Scientist: The target is an HPt domain-containing protein from Flavobacterium: MEKPNIEYINKLSRNEEVIKQKFIAVLKFELPIEVDAYYVSLHLKKWPQTMECIHKLKHKIAILGLENSYHLADEYEKSDPGSRKDLQLAFEKTLTLMLHFVNGI

The starting binder is this nanobody: QVQLVESGGGLVQAGGSLRLSCAASRSTFTPIVMGWYRQAPGKQRELVADITRGGKTDYADSVKGRFTIARDNAKNTAYLQMNSLKPEDTAVYYCNALIRRGGYHELWGQGTQVTVSS

Predicted structure:
Amino acid sequence: MEKPNIEYINKLSRNEEVIKQKFIAVLKFELPIEVDAYYVSLHLKKWPQTMECIHKLKHKIAILGLENSYHLADEYEKSDPGSRKDLQLAFEKTLTLMLHFVNGI
Amino acid sequence: QVQLVESGGGLVQAGGSLRLSCAASRSTFTPIVMGWYRQAPGKQRELVADITRGGKTDYADSVKGRFTIARDNAKNTAYLQMNSLKPEDTAVYYCNALIRRGGYHELWGQGTQVTVSS
Repeated sequence: MEKPNIEYINKLSRNEEVIKQKFIAVLKFELPIEVDAYYVSLHLKKWPQTMECIHKLKHKIAILGLENSYHLADEYEKSDPGSRKDLQLAFEKTLTLMLHFVNGI
Repeated sequence: QVQLVESGGGLVQAGGSLRLSCAASRSTFTPIVMGWYRQAPGKQRELVADITRGGKTDYADSVKGRFTIARDNAKNTAYLQMNSLKPEDTAVYYCNALIRRGGYHELWGQGTQVTVSS
């Protein structure tokens, strides 16, 4: 339904191809690192660090124009343990979508 | 198939030292985090130390200043130097890792016994 896009990156770069490619290169570098950090924190069961990772990843979600996913990530960041599982699954699907998209551009 | 192989456990007197090693055999991917857990009889397994691929470390309060974790990414191996050992450090020590290989996969070693005598 909701699809990632580079409209925000186009605005930041003023549609100049060299500048656009620099923004894309930074995104390609940073996103996998931030996703890895999220899964490490989750694996080690360090929820405060997981919250920090979600917060950073919300920025990447916003850059890729994923408004609905941003709100879900915000709910996940603020979630109680009892309500967290469904939010986590949806958030992790968004991460997979972002990684696939960023790899293909 | 990726496996974790621990070594270096044994019997030591209080105040002594041991060095544990854990290798992630047959992996072409560097584990994104490696670490040790320990479990004493009748107790829950607890995280002792962890080290990320980039070298960031963290320790349980009970071992800070006595234990040092390090890793060699070329060998996919982590080391736990355990100094000033106490009887309360007696436990089975389990190596643990997270790898990214299409998805995120947790690996556990078989465990190595560390026994610290009075």

How does it sit?

Colleague: It lies along a helical stretch of the target. Numbering each chain sequentially, without an antibody scheme, binder Ile32, Val33 and Leu98 gather around target Val40. Binder Arg53, Arg100 and Tyr104 engage target Asp36, while binder Asn96 hydrogen-bonds to target His43. Further along, binder Leu47 and Asp50 meet target Leu44, and binder Asp50 and Asp58 pair with target Lys46. All structures and binding outcomes here are a model's predictions, not measurements.

Scientist: Each design modifies the best binder so far, the template. The first is p.Asp50Gly/p.Arg100Ser. Asp50 in CDR2 contacts target Leu44 and Lys46, and Arg100 in CDR3 forms a salt bridge with target Asp36. What happens?

Colleague: Predicted affinity falls sharply, and no reliable binding position emerges. Removing two salt bridges at once is a plausible cause, but neither replacement can be singled out.

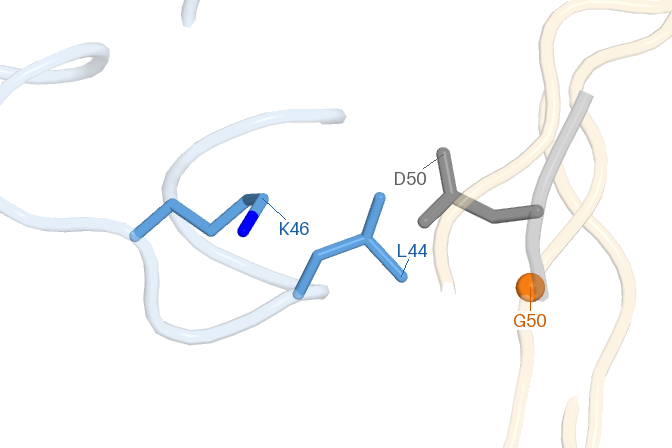
Binder p.Asp50Gly is shown beside target Leu44 and Lys46, with the old side chain gray, the new one orange and target residues blue. Each close-up shows one of several predicted models, with close polar atoms joined by dashes; the text goes by what most predictions agree on, which may be fewer bonds.

Scientist: What about p.Asp50Leu alone, making that neighbour of target Leu44 and Lys46 hydrophobic?

Colleague: It is predicted to be deleterious. Leucine still touches target Leu44 but cannot form the salt bridge. Binder Asp58 takes over from Leu47 against target Leu44, and binder Ile32 and Leu98 lose target Val40. The looser packing may matter as much as the charge.

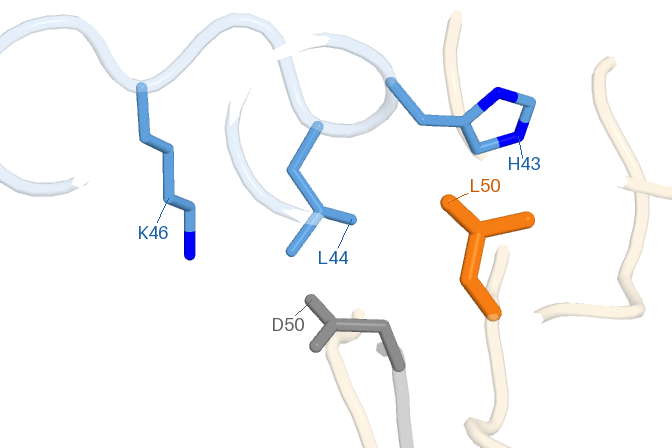
Binder p.Asp50Leu is shown with target His43, Leu44 and Lys46.

Scientist: Leu98 in CDR3 rests against target Tyr39, Val40 and His43. How does p.Leu98His fare?

Colleague: Predicted affinity decreases greatly, and the binder cannot be placed with confidence. A polar ring probably suits this largely hydrophobic patch poorly.

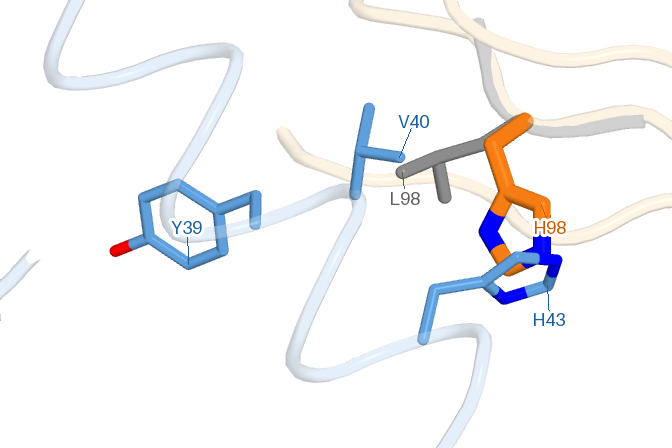
Binder p.Leu98His is overlaid on the template's pose, with target Tyr39, Val40 and His43.

Scientist: Its neighbour Ala97 only grazes target His43. What does p.Ala97Gly do?

Colleague: Predicted affinity rises, and this becomes the template. Glycine also just grazes His43, and binder Leu98 loses its contact with target Tyr39. The contacts don't explain the gain.

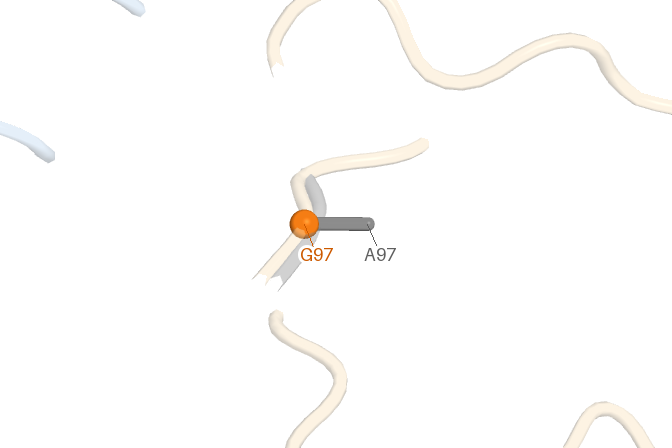
Binder p.Ala97Gly is shown, with no target residue near enough to draw.

Scientist: Next is p.Asn96Pro/p.Arg100Ile, in CDR3. Asn96 hydrogen-bonds to target His43, and Arg100 pairs with target Asp36.

Colleague: That is predicted to be strongly deleterious, with no dependable pose. Neither new side chain can make those polar contacts, and proline may distort the backbone, but their effects can't be separated.

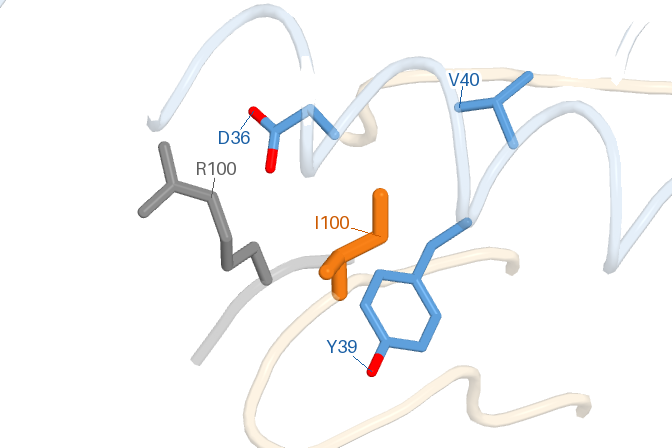
Binder p.Arg100Ile is overlaid on the template's pose, with target Asp36, Tyr39 and Val40.

Scientist: Val33 in CDR1 touches target Val40. What comes of p.Val33Tyr?

Colleague: Predicted affinity falls. Tyrosine reaches target Val40, His43 and Leu44, but binder Leu47 and Asp50 lose Leu44, and Asp50 loses its salt bridge to target Lys46. The large ring seems to gain contacts by displacing its neighbours.

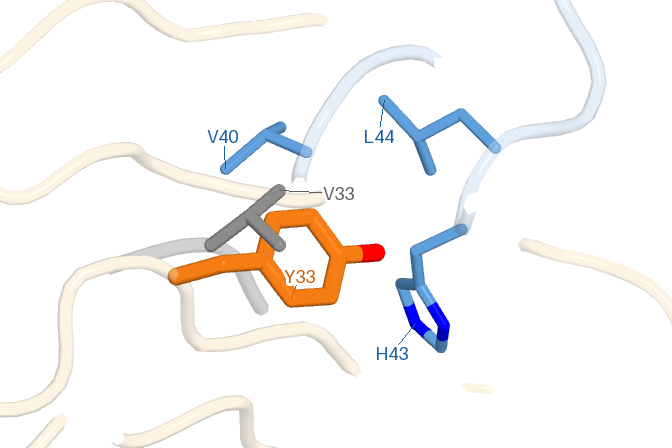
Binder p.Val33Tyr is shown with target Val40, His43 and Leu44.

Scientist: And p.Ile32Leu/p.Gly97Ala? Ile32 in CDR1 lies against target Asp36 and Val40, while Gly97 hardly meets target His43.

Colleague: Predicted affinity increases, making this the template. Leu32 keeps the same partners, and Ala97 stays marginal. Binder Val33 gains target His43 and binder Tyr104 gains target Val35, though binder Leu47 loses target Leu44 and binder Asp50 loses its salt bridge, which is evidently dispensable here. With alanine restored, Leu32 is the only difference from the start, so it accounts for the gain over that design. Its different branching may let the loops settle better.

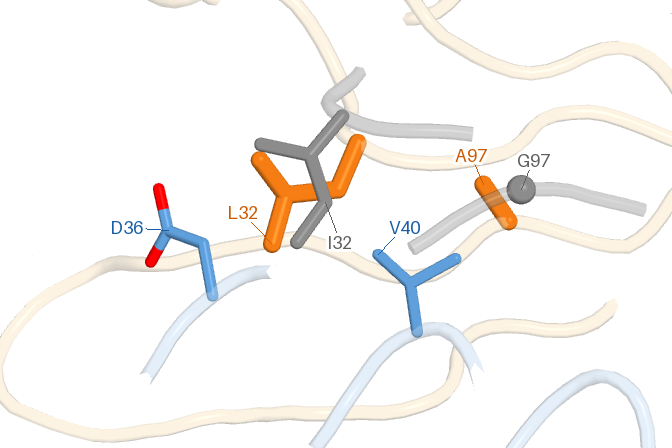
Binder p.Ile32Leu/p.Gly97Ala is shown with target Asp36 and Val40.

Scientist: Asp58 in CDR2 still forms a salt bridge with target Lys46. What about p.Asp58Ser?

Colleague: It is predicted to be about neutral, so the template keeps Asp58. Serine scarcely reaches Lys46. That bridge probably adds little, as is common where water competes for the charges.

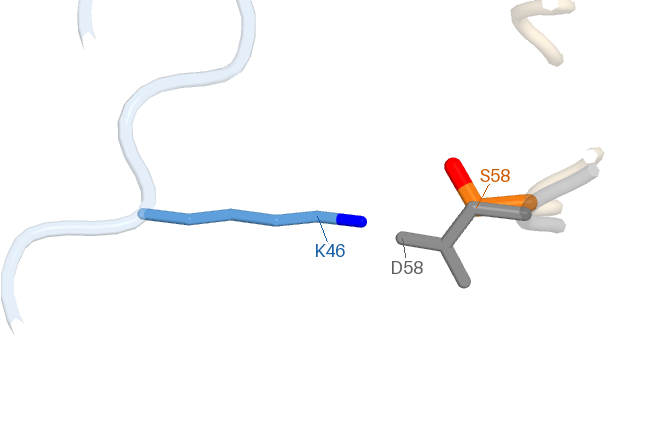
Binder p.Asp58Ser is shown with target Lys46.

Scientist: Consider p.Pro31Val/p.Leu32Ile in CDR1. Pro31 has no lasting target contact, and Leu32 touches target Asp36 and Val40.

Colleague: Predicted affinity falls steeply. Val31 makes no stable contact either, and Ile32 now only brushes Asp36 and Val40. Poorer packing there could be responsible, though this design alone can't assign the loss.

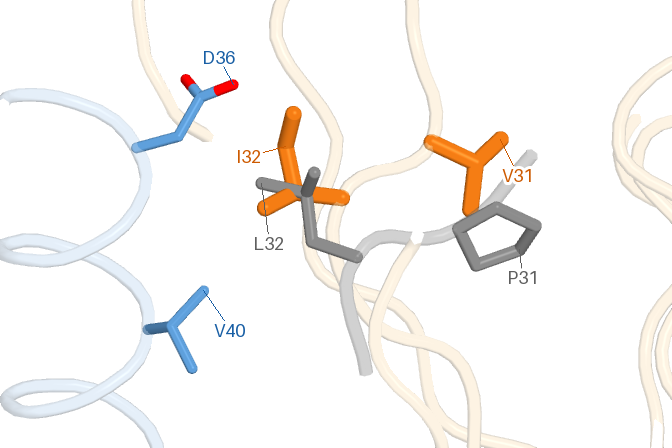
Binder p.Pro31Val/p.Leu32Ile is shown with target Asp36 and Val40.

Scientist: What if that leucine against target Asp36 and Val40 grows, with p.Leu32Trp?

Colleague: It is predicted to be highly deleterious, and the binder's placement becomes uncertain. Tryptophan is probably too bulky for the space.

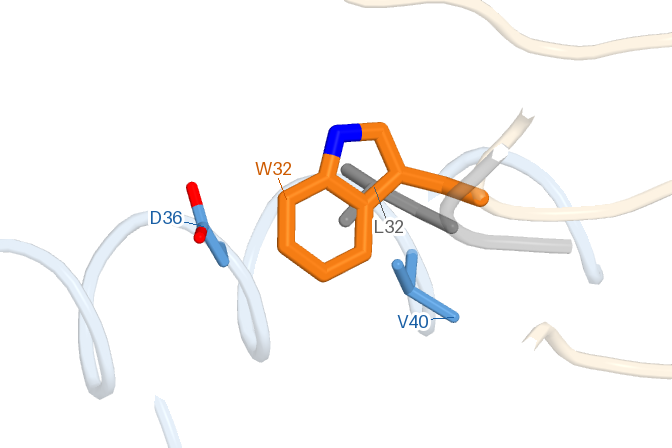
Binder p.Leu32Trp is shown with target Asp36 and Val40.

Scientist: And p.Pro31Val by itself, replacing the proline that makes no stable contact?

Colleague: It is predicted to be beneficial and becomes the template. Val31 has no consistent target partner, so contacts offer no explanation, although removing proline might let CDR1 position Leu32 better. This design differs from the earlier Val31 design only at position 32, so beside valine, the predictions strongly prefer leucine to isoleucine.

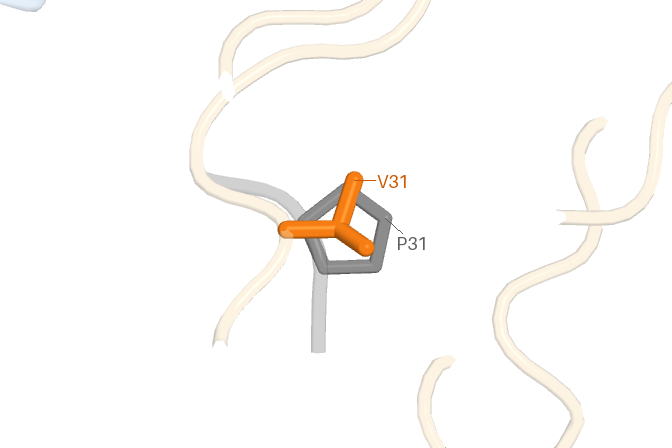
Binder p.Pro31Val is shown, with no target residue close enough to include.

Scientist: Back in CDR3, Arg100 pairs with target Asp36 and Glu106 leans on target His43. How does p.Arg100Gly/p.Glu106Val do?

Colleague: Predicted affinity decreases. Val106 still touches His43, while Gly100 loses the target and binder Arg101 takes up the salt bridge with Asp36. That substitute may be imperfect, or losing Glu106 may carry its own cost.

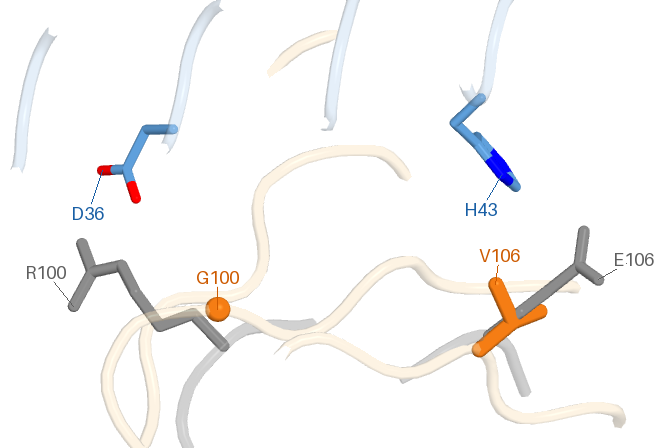
Binder p.Arg100Gly/p.Glu106Val is shown with target Asp36 and His43.

Scientist: What about p.Arg100Lys/p.Tyr104Phe? Alongside Arg100's salt bridge, binder Tyr104 lies against target Val35, Asp36 and Tyr39 and hydrogen-bonds to Asp36.

Colleague: The pair is predicted to be deleterious. Lysine keeps the bridge and phenylalanine keeps the packing, but the hydrogen bond disappears and binder Leu32 loses target Asp36. The missing hydroxyl is a plausible cause, though lysine may also fit less well than arginine.

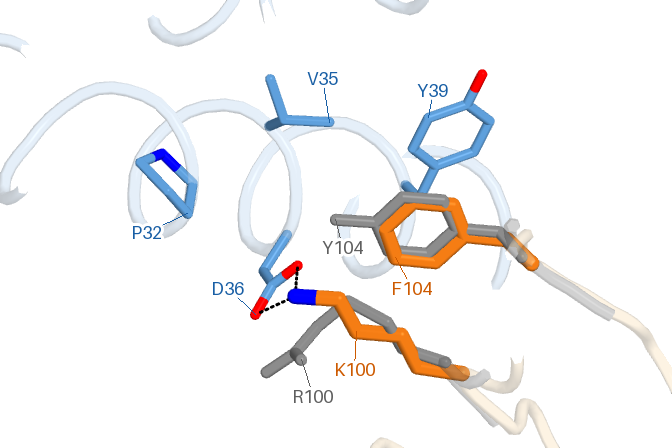
Binder p.Arg100Lys/p.Tyr104Phe is shown with target Pro32, Val35, Asp36 and Tyr39.

Scientist: And p.Arg100Tyr alone, exchanging that partner of target Asp36 for an aromatic residue?

Colleague: Predicted affinity falls. Tyr100 finds no stable contact. As a single replacement, this is the clearest suggestion that arginine's charge and reach toward Asp36 matter.

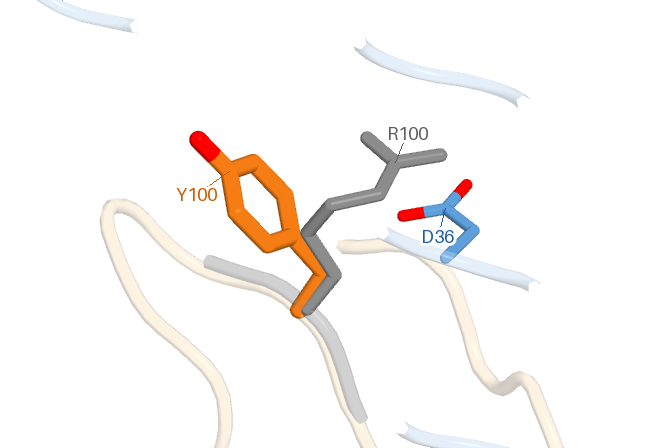
Binder p.Arg100Tyr is shown with target Asp36.

Scientist: In the current template, Leu98 contacts target Tyr39, Val40 and His43. What does p.Leu98His do here?

Colleague: Predicted affinity again decreases sharply, with no trustworthy pose. The same result in two backgrounds suggests that this patch needs a nonpolar partner.

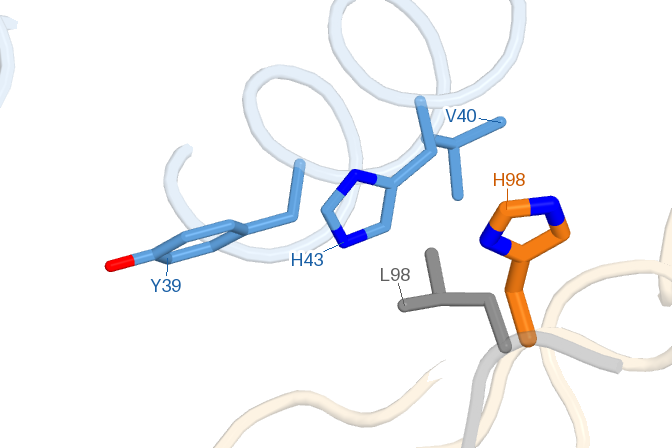
Binder p.Leu98His is shown with target Tyr39, Val40 and His43.

Scientist: How about p.Leu32Asp, where leucine rests on target Asp36 and Val40?

Colleague: It is predicted to be severely deleterious, and no convincing arrangement emerges. Aspartate probably repels Asp36 while giving up hydrophobic contact with Val40.

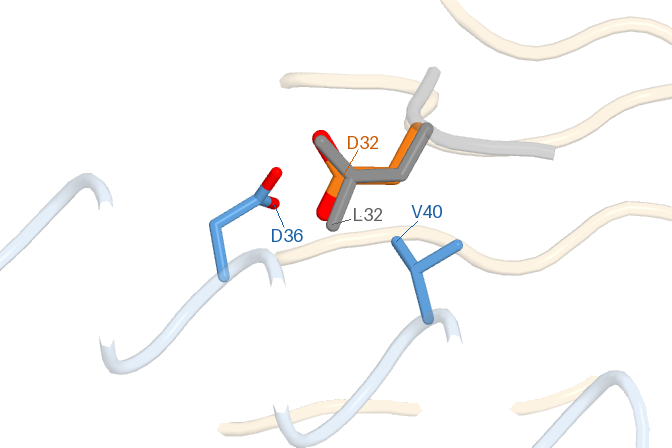
Binder p.Leu32Asp is shown with target Asp36 and Val40.

Scientist: Which design is best overall?

Colleague: The one carrying p.Pro31Val/p.Ile32Leu, with predicted affinity far above the start: QVQLVESGGGLVQAGGSLRLSCAASRSTFTVLVMGWYRQAPGKQRELVADITRGGKTDYADSVKGRFTIARDNAKNTAYLQMNSLKPEDTAVYYCNALIRRGGYHELWGQGTQVTVSS

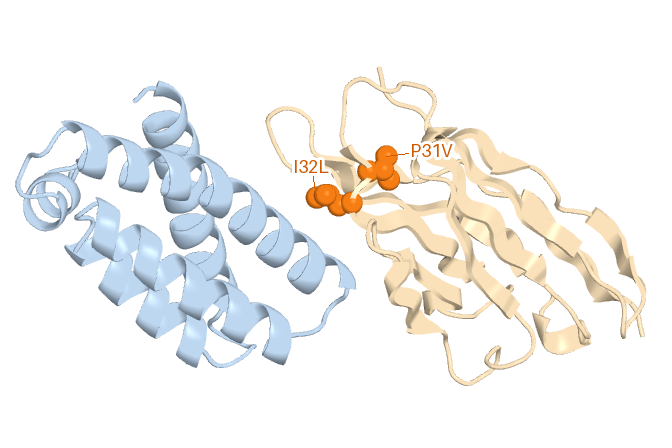
The whole final complex is shown with the target pale blue, the binder pale orange and side chains that differ from the start as orange spheres.

Scientist: So what does this target want from a binder?

Colleague: The predictions favor moderately sized hydrophobic side chains around target Val40: leucine at binder positions 32 and 98, and valine at 33. They also favor valine over proline at 31 when Leu32 is present, apparently through an indirect effect.

At target Asp36, they favor the positive charge of binder Arg100 and probably the hydrogen bond from Tyr104. Binder Asn96 and Glu106 contact target His43, though neither is tested alone. Near target Leu44, binder Asp50 is preferred to leucine, yet either salt bridge to target Lys46 seems expendable.

The predictions argue against large aromatics at binder positions 32 and 33, an acid at 32, histidine at 98 and an uncharged residue at 100. Shape counts too, since even isoleucine is a poor substitute for leucine at 32.